The target is an HTH cro/C1-type domain-containing protein from Pseudomonadota.

Target sequence: MSSHQALVTPSQLGLILQATRKTHSLSQAALAKRIGLSQSRVSQLEQHAEELSVGQLLAWCAALDLQLAIGTRDGSADAQRFTEW

Starting antibody Fv, with heavy (HC) and light (LC) chains each numbered sequentially: VH: EVQLVQSGAEVKKPGASVKVSCKASGYTSNIYVMHWVRQAPGQGLEWIGGILYFIGLPKYRQKFQGRVTMTADTSTSTVYMELSSLRSEDTAVYYCARVQFLKTSRGNVLVIDVWGQGTLVTVSS VL: DVQVTQSPSSLSASVGDRVTITCRSSQSLLDDNGKNELSWYLHKPGKAPQLLIYEASNRASGVPDRFSGSGSGTDFTLTISSLQPEDFATYYCMQDRYGPYTFGQGTKVEIK

All structures and binding outcomes here were computed, and none has experimental backing.

## Mutant 1: HC I55L

For HC I55L, predicted binding to the target was about steady. In CDR-H2, isoleucine had rested against target L66, whereas leucine only grazed target T20 and L66. The two branched hydrophobic side chains seemed roughly interchangeable here, and the starting design was kept.

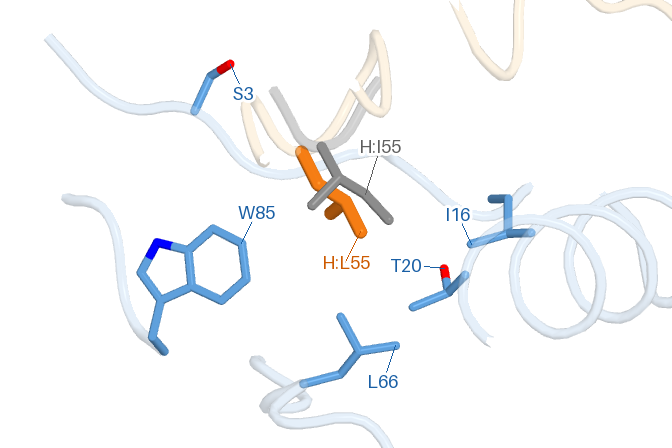
HC I55L, with the old side chain gray, the new one orange and target residues, including I16, T20 and L66, blue. Here and below, any dashes link polar atoms that lie close in one sampled model; the text goes by what most predictions agree on, which may be fewer bonds.

## Mutant 2: HC F101L

Here is what HC F101L did to this binder: it sharply lowered predicted affinity. The CDR-H3 phenylalanine had lain against target L15, a natural hydrophobic partner. The mutant could not be placed reliably, so its contacts are unknown, but leucine may have been too small to replace the ring.

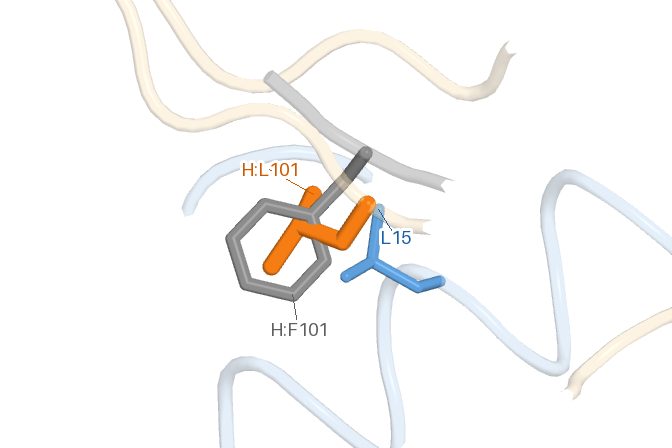
HC F101L beside target L15.

## Mutant 3: HC I55M

HC I55M made the modelled antibody bind the target worse. The isoleucine had touched target L66, while the methionine mutant gave no dependable binding geometry. Since leucine was tolerated, this position may prefer a branched side chain to a long, flexible one.

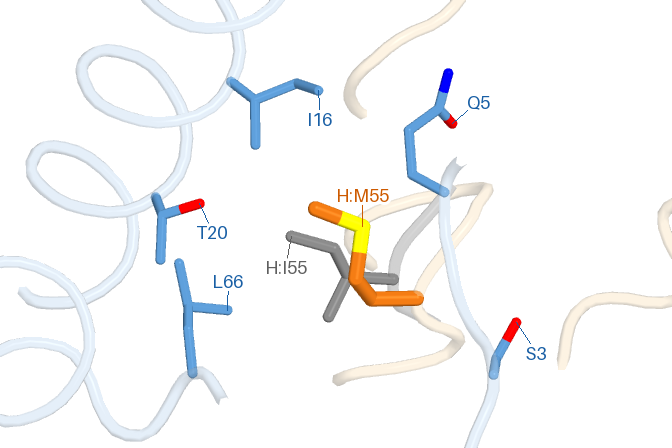
HC I55M with target I16, T20 and L66.

## Mutant 4: HC Y32D

HC Y32D was predicted to weaken binding greatly. The CDR-H1 tyrosine had covered target L15 and I16, and with aspartate the arrangement of the complex became uncertain. A charge beside these hydrophobic residues would probably lose water without gaining a polar partner.

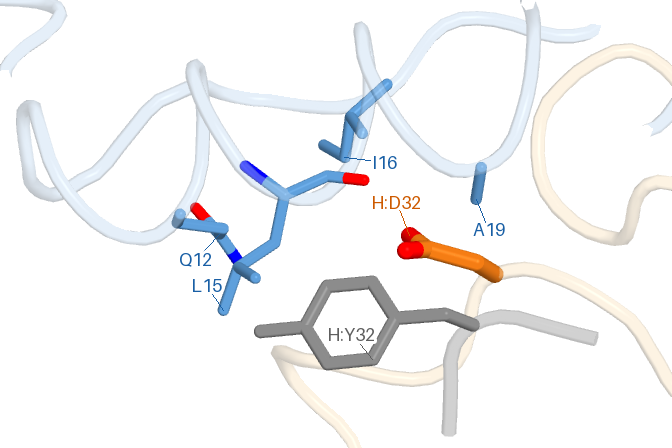
HC Y32D laid onto the earlier design's pose, with target Q12, L15, I16 and A19.

## Mutant 5: HC Y32V

The binder was changed by HC Y32V, with essentially no net effect on computed binding. Tyrosine's packing against target L15 and I16 gave way to glancing contact with L15 and A19. The ring thus looked dispensable, suggesting that aspartate's problem had been charge more than size. Tyrosine was retained.

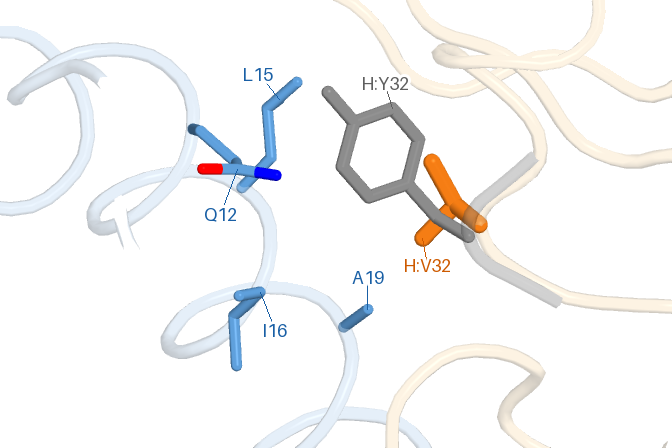
HC Y32V with target Q12, L15, I16 and A19.

## Mutant 6: HC D113A

With HC D113A, the antibody was predicted to be a far poorer binder than the best design so far. This aspartate made no stable target contact, and the mutant had no trustworthy pose, so contacts do not explain the loss. Sitting at the base of CDR-H3, it may help hold the loop in shape.

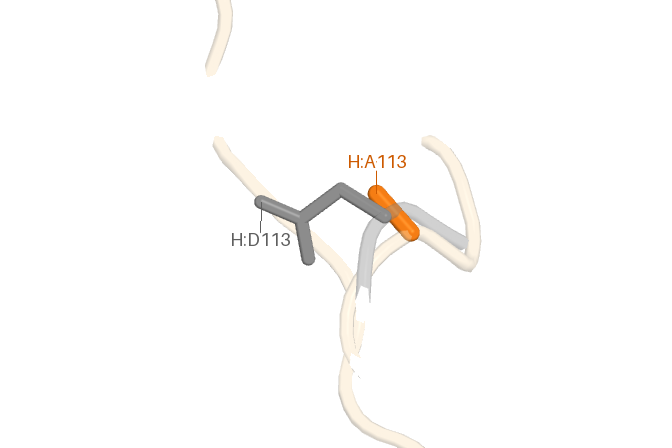
HC D113A, with no target residue close enough to draw.

## Mutant 7: HC Y53L

For HC Y53L, predicted binding was higher. Neither side chain at this CDR-H2 position touched the target consistently, but contacts shifted elsewhere. HC I31 now met target Q12, HC L57 met target T23 and HC F101 reached target A19. Meanwhile, HC Y32 left target L15, HC L52 left target T23 and HC N108 lost its backbone hydrogen bond to target Q47.

The benefit was probably indirect, through a change in how the loops sat. The swap was carried forward.

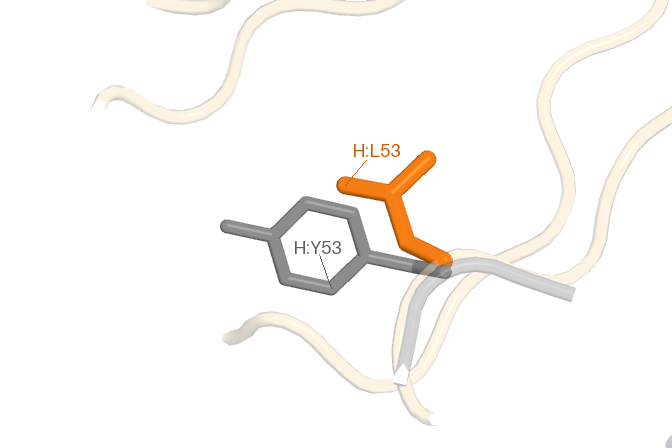
HC Y53L, with no target residue near enough to show.

## Mutant 8: HC L57E

HC L57E lowered the computed affinity. The CDR-H2 leucine had leaned on target T23. Glutamate instead hydrogen-bonded to target H24, and HC I55 picked up contact with target L66. The new bond apparently did not repay the lost packing and the cost of partly burying a charge.

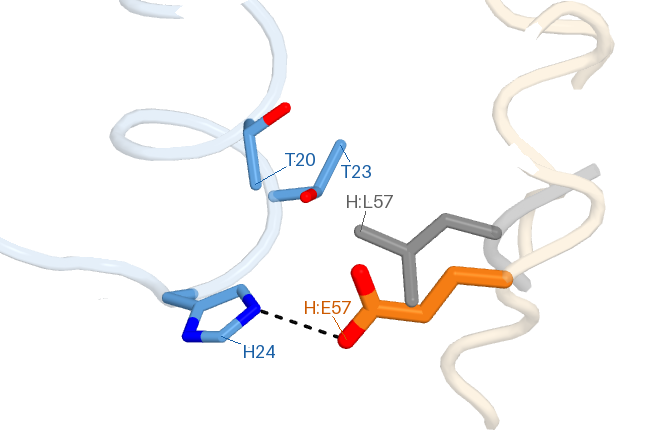
HC L57E with target T20, T23 and H24.

## Mutant 9: LC N33S

LC N33S made the antibody bind worse in the prediction. The CDR-L1 asparagine had hydrogen-bonded to target Q28, Q39 and S43, and serine kept only Q28 and S43. LC D32 also lost its bond to the backbone of target Q28, although HC L110 gained packing against target A19. Serine was probably too short to span this polar patch as the amide had.

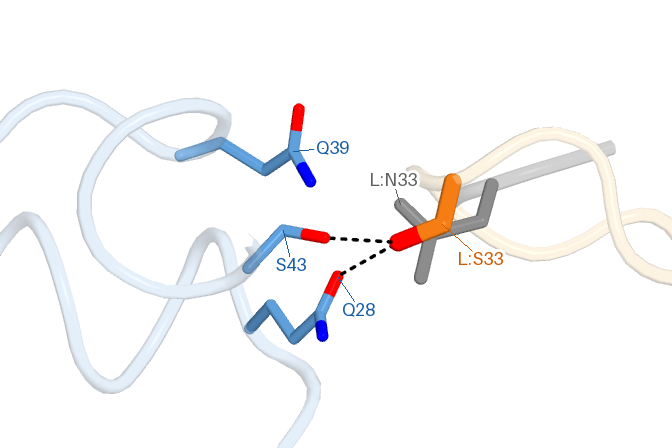
LC N33S with target Q28, Q39 and S43.

## Mutant 10: HC K59H

HC K59H was predicted to weaken binding severely. The CDR-H2 lysine had lain along target T23 and H24, while the mutant's placement was unresolved. Lysine offers a long, flexible hydrocarbon stem as well as a charge, and the shorter, mostly neutral histidine may have replaced neither.

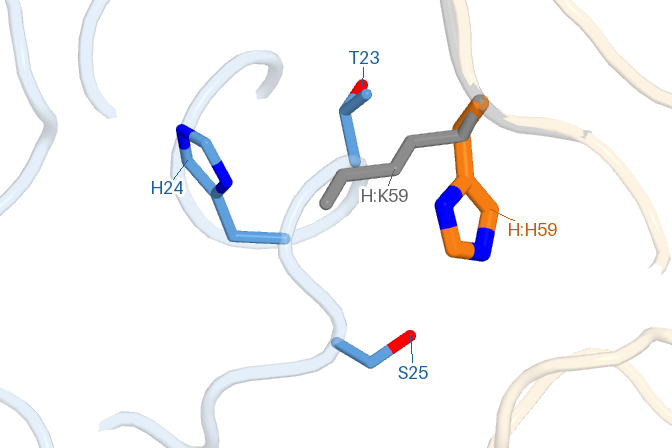
HC K59H laid onto the earlier design's pose, with target T23, H24 and S25.

## Mutant 11: HC F54L

The binder was changed by HC F54L, and what followed was impaired binding in the model. The CDR-H2 ring had spanned target Q5, L7 and I16. Leucine held on to Q5 and I16 but missed L7, suggesting that this surface rewards the reach of a larger side chain.

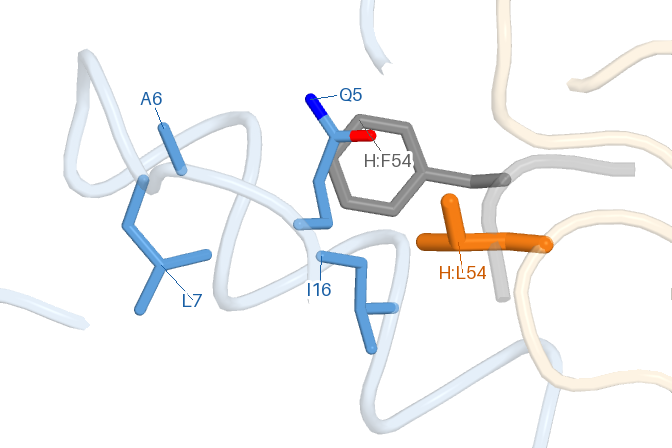
HC F54L with target Q5, A6, L7 and I16.

## Mutant 12: LC G99M

With LC G99M, the antibody was expected to bind better than the best design so far. The CDR-L3 glycine had only brushed target S25, whereas methionine settled against target T23. HC Y32 gained contact with target Q12 and L15, and HC T104 formed a backbone hydrogen bond to target Q47. The contacts of HC I31, L57 and F101 with target Q12, T23 and A19, respectively, disappeared.

Methionine plausibly filled space that glycine had left empty, though the wider shifts may also have contributed. It was carried forward alongside HC Y53L.

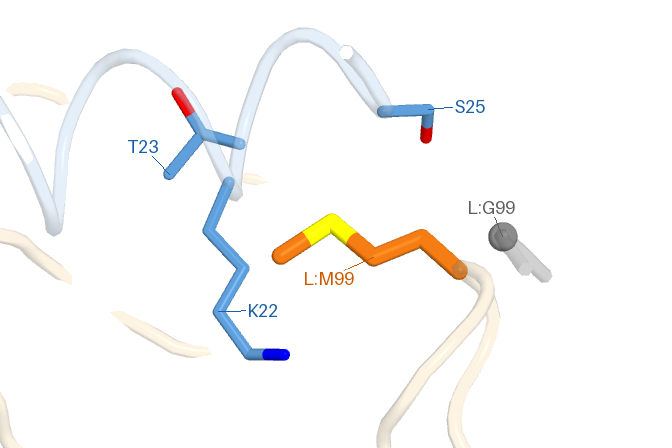
LC G99M with target K22, T23 and S25.

## Mutant 13: HC F101L

For HC F101L, now on the updated background, predicted binding was much lower. Leucine still touched target L15, as phenylalanine had. However, HC N108 lost its hydrogen bonding to target Q18, and the backbone bond to target Q47 passed from HC T104 to HC N108. The ring may therefore brace CDR-H3 as well as contact the target, which would also fit the earlier result for this swap.

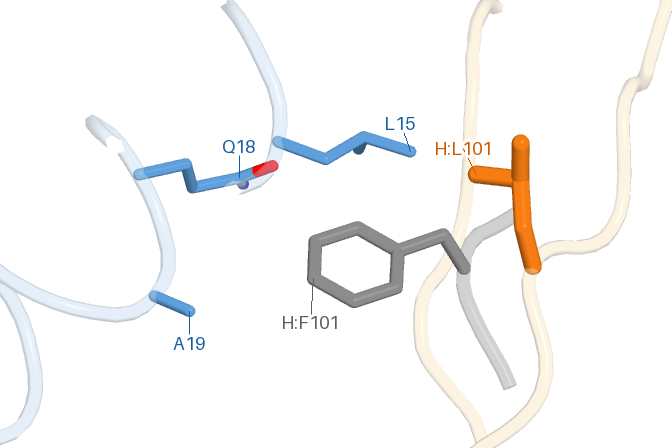
HC F101L with target L15, Q18 and A19.

## Mutant 14: HC L52I

Here is what HC L52I did: it raised predicted affinity. In CDR-H2, leucine had contacted target A19, T20 and T23, and isoleucine kept only A19 and T20. HC I55 gained packing against target I16, while HC N108 lost a backbone hydrogen bond to target Q18. Branching nearer the backbone may have seated the loop more snugly on the target helix, though the contacts alone do not settle this. The swap was kept.

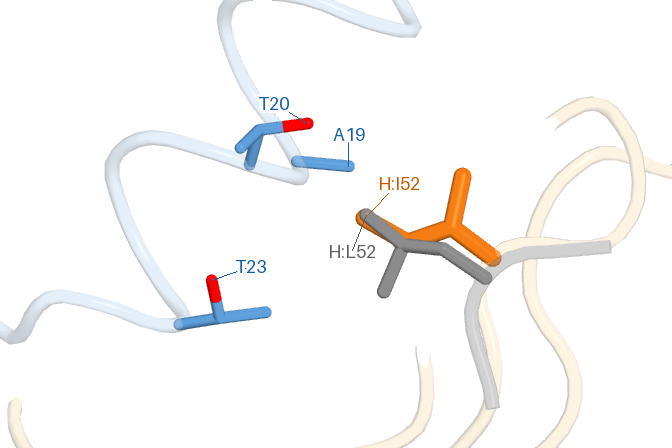
HC L52I with target A19, T20 and T23.

## Mutant 15: HC R106Q

HC R106Q made the modelled antibody bind worse. The CDR-H3 arginine had just skimmed target S43, and glutamine made no lasting contact. HC L110 also lost its packing against target K22, so the cost may have come from a shift in the loop.

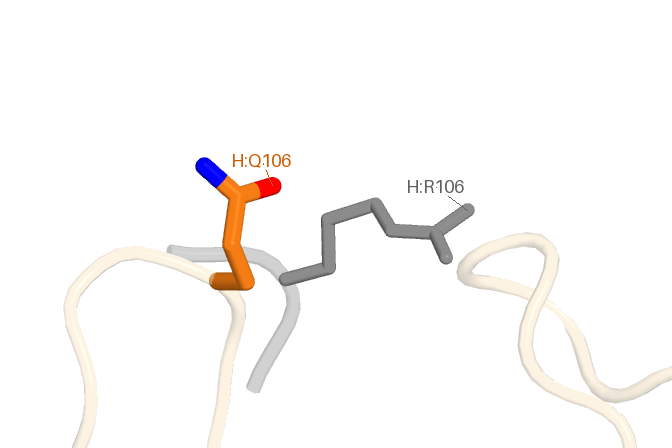
HC R106Q, with the old binder laid onto the new pose and no target residue close enough to draw.

## Mutant 16: LC D32F

LC D32F was predicted to weaken binding greatly. The CDR-L1 aspartate had nestled against target Q28 and Q39 and hydrogen-bonded to the backbone of target A29. No reliable complex emerged for the mutant. Phenylalanine's side chain cannot make that bond and may also have crowded this polar site.

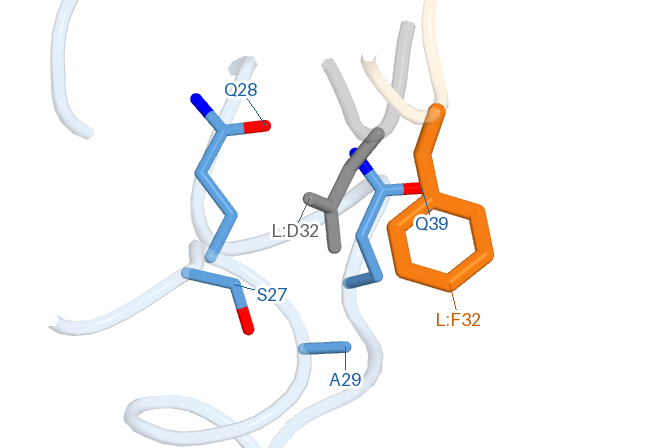
LC D32F laid onto the earlier design's pose, with target S27, Q28, A29 and Q39.

## The final design and what the target favored

The best design overall was mutant 14, carrying HC L52I + HC Y53L + LC G99M. It was predicted to bind far better than the start, with a confidently modelled interface.

Final sequence: VH: EVQLVQSGAEVKKPGASVKVSCKASGYTSNIYVMHWVRQAPGQGLEWIGGIILFIGLPKYRQKFQGRVTMTADTSTSTVYMELSSLRSEDTAVYYCARVQFLKTSRGNVLVIDVWGQGTLVTVSS VL: DVQVTQSPSSLSASVGDRVTITCRSSQSLLDDNGKNELSWYLHKPGKAPQLLIYEASNRASGVPDRFSGSGSGTDFTLTISSLQPEDFATYYCMQDRYMPYTFGQGTKVEIK

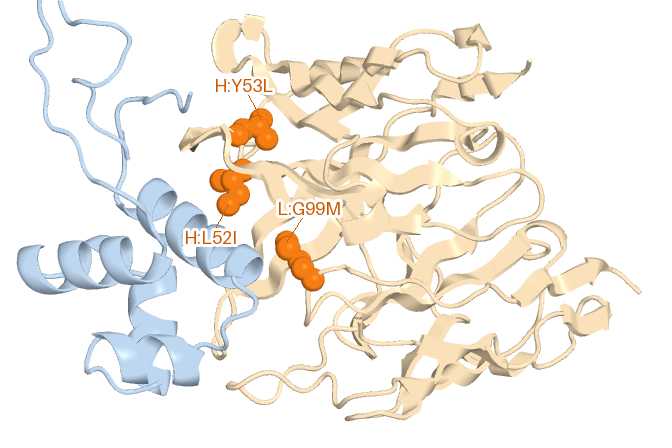
The whole final complex, with the target pale blue, the binder pale orange and side chains that differ from the start as orange spheres.

The predictions favored hydrophobic cover along the target helix from Q12 to T23. Aromatic rings did better than leucine at HC 101, against target L15, and at HC 54, against target Q5, Q12 and I16. Isoleucine suited HC 52 over target A19 and T20, while HC 55 accepted isoleucine or leucine, and HC 32 tyrosine or valine. Around target T23, the long side chains of HC K59 and LC M99 were preferred.

Polar partners completed the modelled interface. LC D32 and N33 supplied compact hydrogen-bonding groups for target Q28, A29, Q39 and S43. LC E37 formed a salt bridge with target K22, and CDR-H3 hydrogen-bonded to target Q18 and Q47, although the residues making those bonds were never swapped. Among positions with little direct contact, the predictions favored leucine at HC 53, arginine at HC 106 and aspartate at HC 113.

They argued against placing acidic side chains at HC 32 or 57, methionine at HC 55 or histidine at HC 59. They also disfavored shrinking the rings at HC 54 and 101, and disturbing the CDR-L1 hydrogen bonds with either a shorter side chain or a bulky hydrophobic one.